# A minibinder for a Sulfitobacter gene transfer agent family protein

The target was a gene transfer agent family protein from Sulfitobacter.

Target sequence: MPITASAPAGGTIEQLGGESRPLVLRNGEIERFERQHNIGFFTVVESLFGKGDAPQVRHCRDLIALGLVGGGLPDRTADKIVDDLPPHENPRIRSMAMDLVGAIYLSEEDKKKDAELAGSSPKTGRKATTRKRKSKAQSLQD

Starting binder sequence: MHPLLKKMKEMYKELYKLVKDKEERRIVTIMARIKRPQFKDAMKKGDEEKMKEIYEKYKNYYKEVKAEQ

Structure prediction before any mutation:
């Protein structure tokens, strides 16, 4: 398992521009997003996850570009990578934006719970990890 | 704990158990993680109108997710 495939804390990793690249949104990138689009970040987050209107494609694309900047790329390089994605990639871009924004709000405990579900079928799980049940219940109580 | 906050936590727990799809369950968790801090901030400021607004928006989200199951 290559080290460059690991997602940064609070972020994701995606195949973009021919490479496995880290993405993360920090406060600076979020403030840039709001200024550039004249929209509240939470409004876009609610469009990504809520039941109302779908997010605008340009917002999803810029979240990815800003995520690449937060992950270490220069602005121009990040913009070019995203601009080179053709329109038929827009569903994938939306999915990546959801993962990226979601990473802000999901704890390492939540990510571990998701990985356990993905790595072990609920019906036919080959391996059950029991030692984390108390931690899972505890985080859900608060 | 404030009664509306307790209700929001209970709604989240119900949705988490009800939603079977892994990706939808992650979304349910993210929405709770957004709304609860917004509610707590309004509580800290004593803004009862904002508290009710946040609660009602979350309750509407809860109803929509539940109806889709």
């Amino acid at each position: 398992m290559p080290i460059t495939a690991s997602a940064p804390a609070g972020g994701t990793i995606e195949q973009l521009g021919g490479e496995s690249r880290p993405l993360v949104l920090r406060n600076g990138e979020i403030e840039r997003f709001e200024r550039q689009h004249n929209i509240g970040f939470f409004t876009v987050v609610e469009s990504l996850f809520g039941k109302g209107d779908a997010p605008q494609v340009r917002h999803c694309r810029d979240l990815i570009a800003l995520g690449l900047v937060g992950g270490g790329l220069p602005d121009r390089t990040a913009d070019k990578i995203v601009d080179d994605l053709p329109p038929h990639e827009n569903p994938r871009i939306r999915s990546m934006a959801m993962d990226l924004v979601g990473a802000i709000y999901l704890s390492e405990e939540d990510k571990k719970k998701d990985a356990e579900l993905a790595g072990s079928s609920p019906k036919t799980g080959r391996k059950a990890t029991t030692r984390k049940r108390k931690s899972k219940a505890q985080s859900l109580q608060d | 704990m404030h009664p509306l906050l307790k209700k929001m936590k209970e709604m989240y727990k119900e949705l988490y158990k009800l939603v079977k799809d892994k990706e939808e369950r992650r979304i349910v968790t993210i929405m709770a993680r957004i709304k609860r801090p917004q509610f707590k901030d309004a509580m800290k400021k004593g803004d009862e109108e904002k508290m009710k607004e946040i609660y009602e928006k979350y309750k509407n989200y809860y109803k929509e997710v539940k109806a889709e199951q």

All structures and mutational effects described here were predicted by computation, not measured by experiment.

## The middle of the binder's second helix

The first step changed binder isoleucine 30 to leucine, and the variant ranked far lower than the starting design, which remained the reference. Ile30 had nestled against the target's Phe49, Gly102, Tyr105 and Leu106, whereas the leucine variant could not be placed reliably. The two side chains are equal in size but branch at different carbons, suggesting that this site was sensitive to shape.

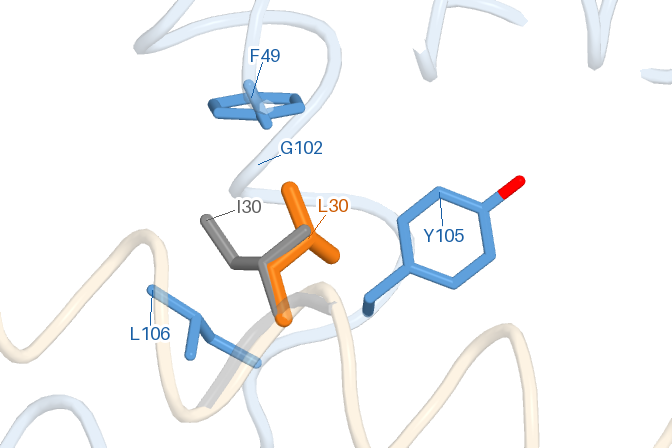
Isoleucine 30 to leucine, laid onto the earlier pose beside target Phe49, Gly102, Tyr105 and Leu106, with the old side chain gray, the new one orange and target residues blue. In every panel, a dashed line is a polar contact in that particular model; only those that persist from model to model count as bonds in the text.

Mutating arginine 33 to phenylalanine was predicted to be deleterious, and the mutation was dropped. The arginine had formed a hydrogen bond to the backbone of target Tyr105 and a salt bridge with target Asp110. A phenyl ring can supply neither, which may explain why no dependable binding arrangement emerged.

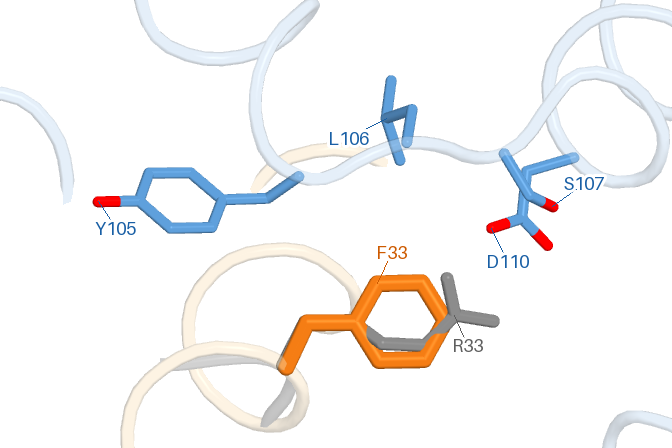
Arginine 33 to phenylalanine, laid onto the earlier pose near target Tyr105, Leu106, Ser107 and Asp110.

Isoleucine 34 to methionine came out ahead in the prediction and gave a new reference. Methionine kept the packing against target Phe42, Val45 and Tyr105 and also reached Glu46, plausibly because its chain is longer and more flexible. The binder shifted, bringing its Arg25 into a salt bridge with target Asp114 and its Gln38 against target Phe42, while its Ile27 left target Met98.

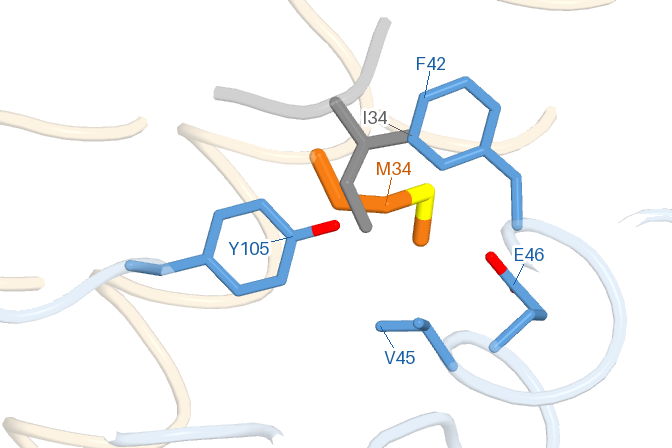
Isoleucine 34 to methionine, with target Phe42, Val45, Glu46 and Tyr105.

The next step combined methionine 31 to isoleucine with methionine 34 to isoleucine. It ranked lower and was discarded. Met31 had rested on target Phe49 and Gly50, but the variant had no well-defined position on the target. Since the starting design had adopted one and differed only at position 31, Ile31 probably contributed to the loss.

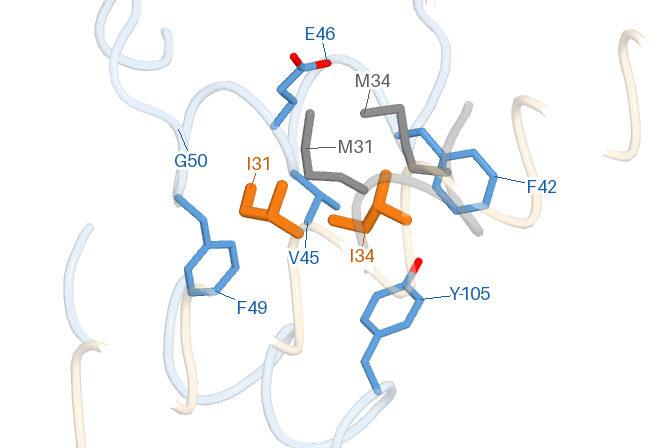
Methionine 31 and methionine 34 to isoleucine, with target Phe42, Val45, Glu46, Phe49, Gly50 and Tyr105.

## Charged contacts and the flanks of the interface

Glutamate 68 to aspartate, in the binder's third helix, was predicted to be neutral, so the reference stood. The shorter acid still formed the salt bridge with target Lys51. The pose shifted and binder Glu23 no longer sat near the like-charged target Asp99, but this brought no evident benefit.

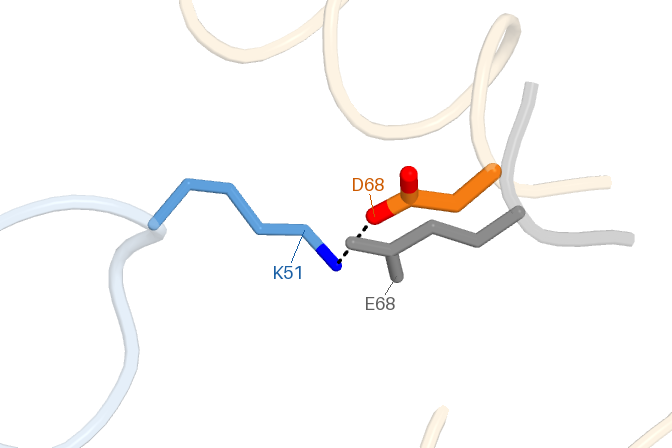
Glutamate 68 to aspartate, with target Lys51.

Isoleucine 27 to serine, together with lysine 35 to arginine, ranked far higher, and both were carried forward. Serine still touched target Phe49, while arginine kept the salt bridge with target Glu46 and added packing against it. In the shifted pose, binder Glu24 paired with target Lys51, binder Arg26 paired with target Asp99, and binder Met31 reached target Glu46. Binder Glu23 also moved away from that aspartate. Better charge matching was a likely source of the gain, although neither mutation could be credited alone.

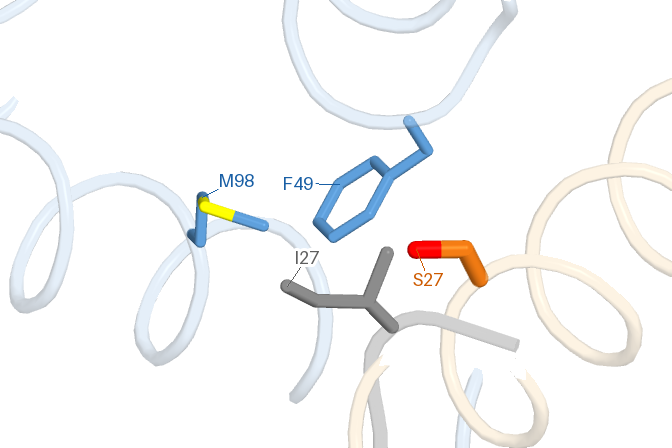
Isoleucine 27 to serine, with target Phe49 and Met98.

Tyrosine 16 to histidine and proline 37 to glutamine were jointly predicted to be beneficial, and the reference was updated. In the first helix, Tyr16 had hydrogen-bonded to target Asp114 and lain against Leu117, whereas histidine only grazed the aspartate. Binder Val65 also lost contact with target Lys51. However, Gln37 settled against target Phe42, where proline had made no lasting contact. This addition, or the removal of a helix-straining proline, may have outweighed the losses.

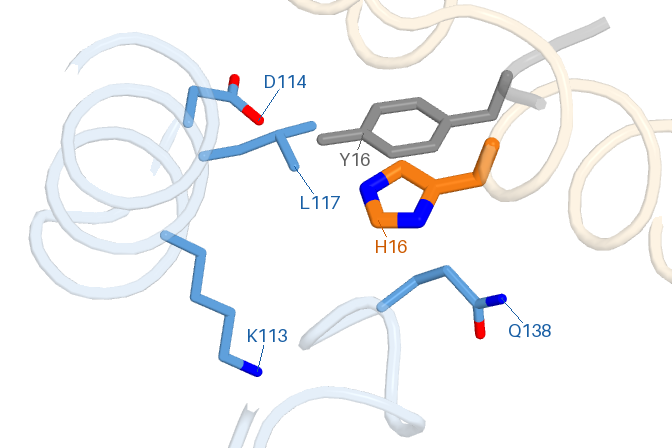
Tyrosine 16 to histidine, with target Lys113, Asp114, Leu117 and Gln138.

## Around the target's Phe42 and Tyr105

The variant with glutamine 38 to glutamate and aspartate 41 to methionine also ranked higher and became the reference. Glu38 stayed against target Phe42, and Met41 joined it there, whereas Asp41 had made no persistent contact. Binder Gln37 gained a hydrogen bond to target Tyr105. Covering an aromatic ring with a nonpolar side chain was a reasonable explanation, though the two mutations were not tested separately.

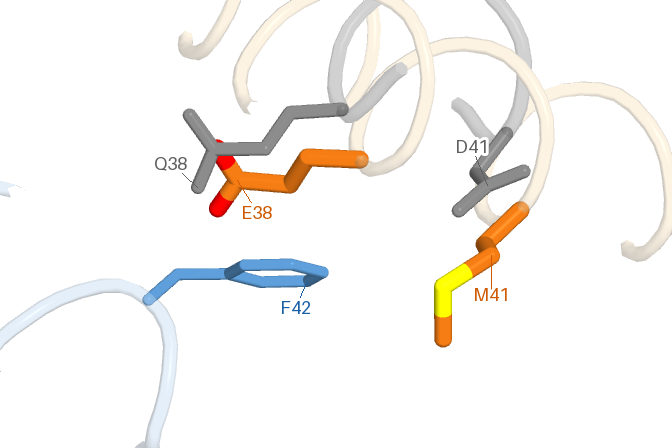
Glutamine 38 to glutamate and aspartate 41 to methionine, with target Phe42.

Arginine 33 to proline, paired with methionine 34 to isoleucine, came out far behind in the prediction and was not kept. Pro33 only brushed target Tyr105 and Asp110, giving up the hydrogen bond and salt bridge, and Ile34 no longer reached target Glu46. Proline may also have distorted the helix. As the binder shifted, its Ser27 and Thr29 found hydrogen bonds to the target's Phe49 backbone and Asp114, respectively, but its Arg26, Ile30 and Met31 each lost some packing.

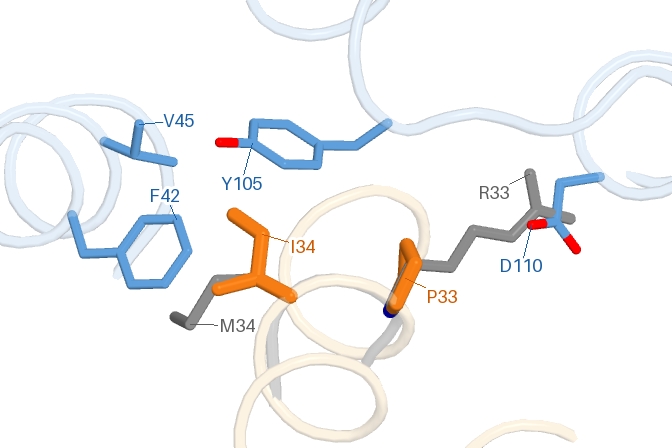
Arginine 33 to proline and methionine 34 to isoleucine, with the old binder laid onto the new pose near target Phe42, Val45, Tyr105 and Asp110.

## Along the target's Phe49 and Leu106

Serine 27 to asparagine was predicted to be harmless, but offered no advantage and was not adopted. Asparagine lay against target Phe49 as serine had, so either small polar residue appeared adequate.

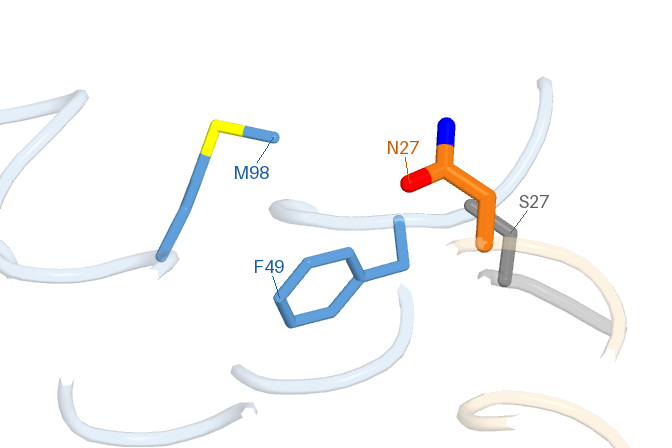
Serine 27 to asparagine, with target Phe49 and Met98.

Combining threonine 29 to tyrosine with glutamate 38 to lysine was predicted to be very harmful, leaving the reference unchanged. Tyr29 touched target Tyr105 as well as Leu106, and Lys38 remained against target Phe42. Yet the binder moved: its Arg26 and Ile30 lost target Leu106, and its Arg25 lost target Leu117. The bulky ring may have displaced its neighbors, although the charge reversal could also have mattered.

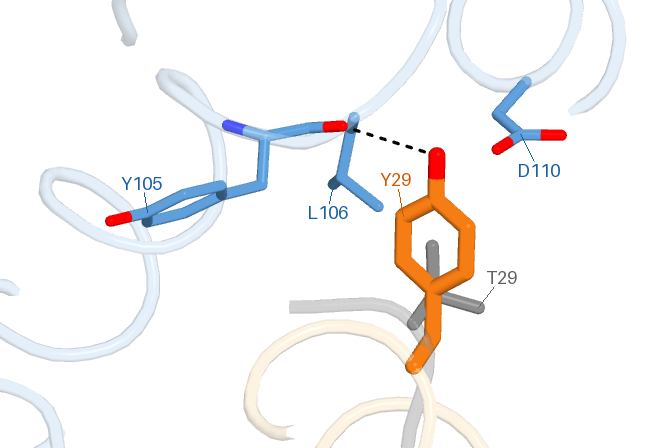
Threonine 29 to tyrosine, with target Tyr105, Leu106 and Asp110.

Arginine 26 to leucine with methionine 34 to aspartate ranked far lower and was set aside. Leu26 kept the packing on target Leu106 but could not form the salt bridge with Asp99. Asp34 hydrogen-bonded to target Tyr105, but lost Glu46 and placed a charge against the nonpolar Phe42 and Val45, which was probably costly. In the altered pose, binder Arg33 lost its packing on target Tyr105, and binder Gln37 lost its hydrogen bond to that residue.

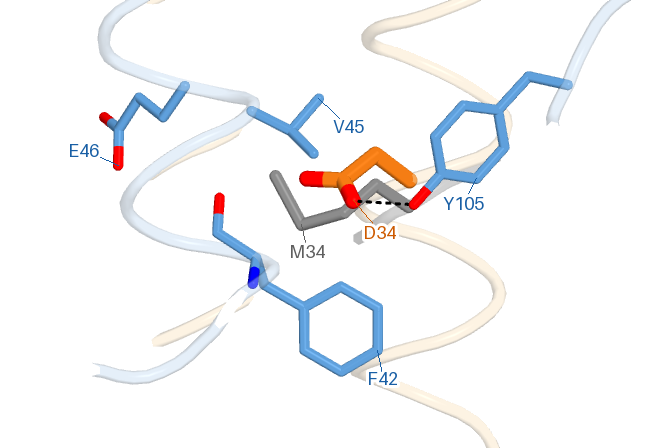
Methionine 34 to aspartate, with target Phe42, Val45, Glu46 and Tyr105.

Lysine 7 to glutamate, accompanied by serine 27 to asparagine, was predicted to be neutral, and neither was retained. Position 7, in the first helix, had no steady contact with the target in either form, and Asn27 again preserved the contact with target Phe49.

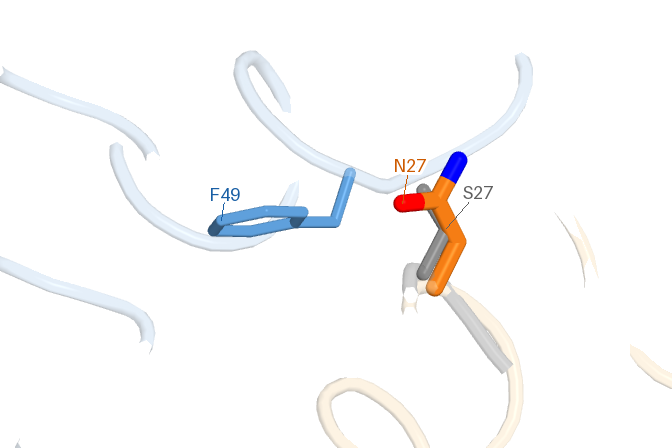
Serine 27 to asparagine, with target Phe49.

## The Phe42 patch and the periphery

Methionine 34 to isoleucine with glutamate 38 to phenylalanine fell far behind the reference in the prediction and was rejected. Phe38 lay against target Phe42, as glutamate had, while Ile34 again fell short of target Glu46. The pose changed, separating binder Ile30 from target Gly102 and costing binder Gln37 its contacts with target Phe42 and Tyr105. Isoleucine had already ranked below methionine at position 34, so the new ring could not be assigned the whole loss.

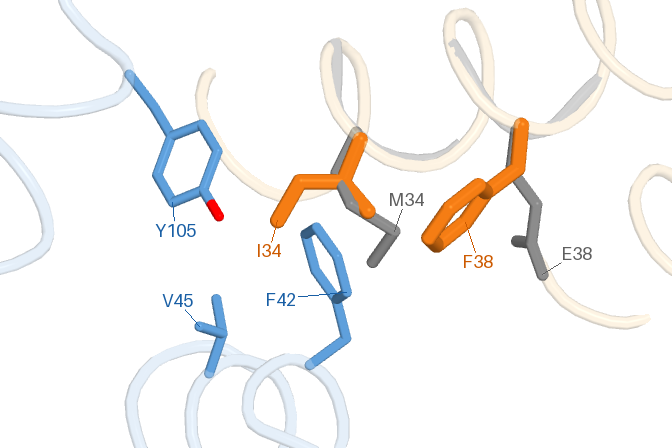
Methionine 34 to isoleucine and glutamate 38 to phenylalanine, with the old binder laid onto the new pose near target Phe42, Val45 and Tyr105.

Glutamate 38 to serine ranked about level with the reference, which was kept. Even this short side chain touched target Phe42, suggesting that neither glutamate's length nor its charge was needed.

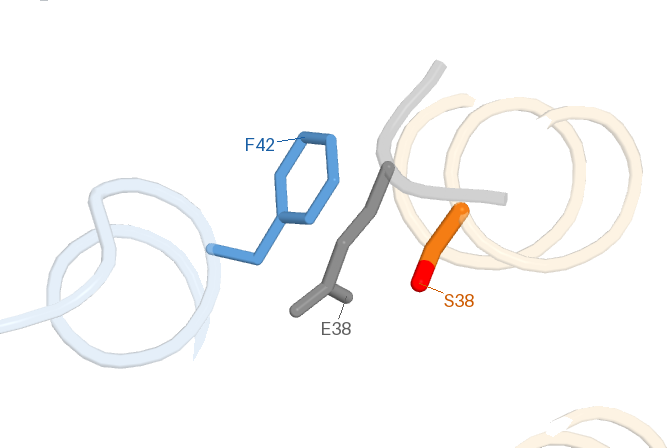
Glutamate 38 to serine, with target Phe42.

Lysine 20 to arginine and glutamate 68 to histidine together made little predicted difference and were not carried forward. In a binder loop, Arg20 packed against target Leu117, which lysine had only skimmed. His68 gave up both the packing and the salt bridge with target Lys51. Either the changes offset each other or both contacts mattered little.

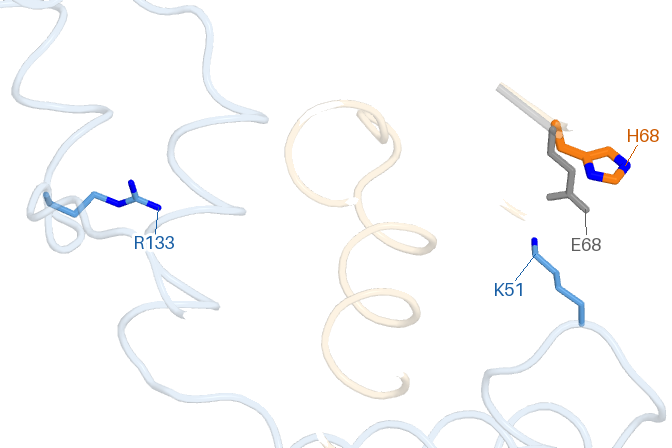
Glutamate 68 to histidine, with target Lys51 and Arg133.

## The interface as a whole

The best design was the reference established in the eighth step. It carried His16, Ser27, Met34, Arg35, Gln37, Glu38 and Met41 in place of the original residues, ranked far higher than the starting design and had a confidently predicted interface.

Final binder sequence: MHPLLKKMKEMYKELHKLVKDKEERRSVTIMARMRRQEFKMAMKKGDEEKMKEIYEKYKNYYKEVKAEQ

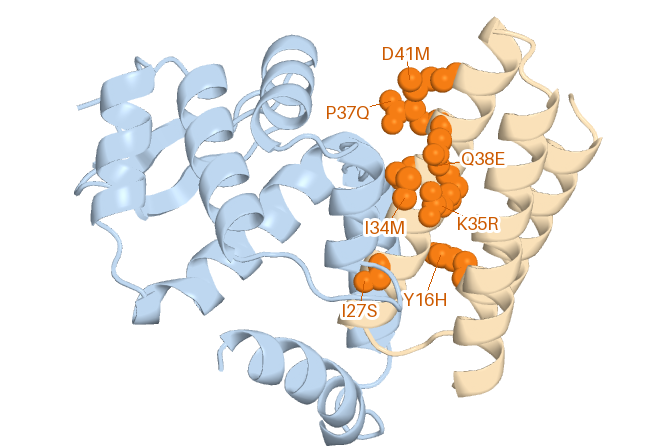
The final complex, with the target pale blue, the binder pale orange and the side chains that differ from the start as orange spheres.

The predictions favored a binder whose second helix laid nonpolar side chains across the target's Phe42, Val45, Phe49, Tyr105 and Leu106. At its center, isoleucine was preferred to leucine at binder position 30, and flexible methionines suited positions 31 and 34. The best design extended this surface over target Phe42 with Gln37 and Met41, and placed the compact Thr29 against target Leu106.

Around that core, the favored design matched the target's charges. Binder arginines 25, 26, 33 and 35 met target Asp114, Asp99, Asp110 and Glu46, respectively, and binder Glu24 and Glu68 met target Lys51. Binder Arg33 also hydrogen-bonded to the backbone of target Tyr105. Positions 27 and 38 accepted small polar residues, and position 68 appeared tolerant.

The predictions argued against reshaping Ile30, replacing Arg33 with phenylalanine or returning to isoleucine at position 34. On the less direct evidence of paired mutations, they also discouraged isoleucine at 31, proline at 33, aspartate at 34, leucine at 26, tyrosine at 29, and lysine or phenylalanine at 38.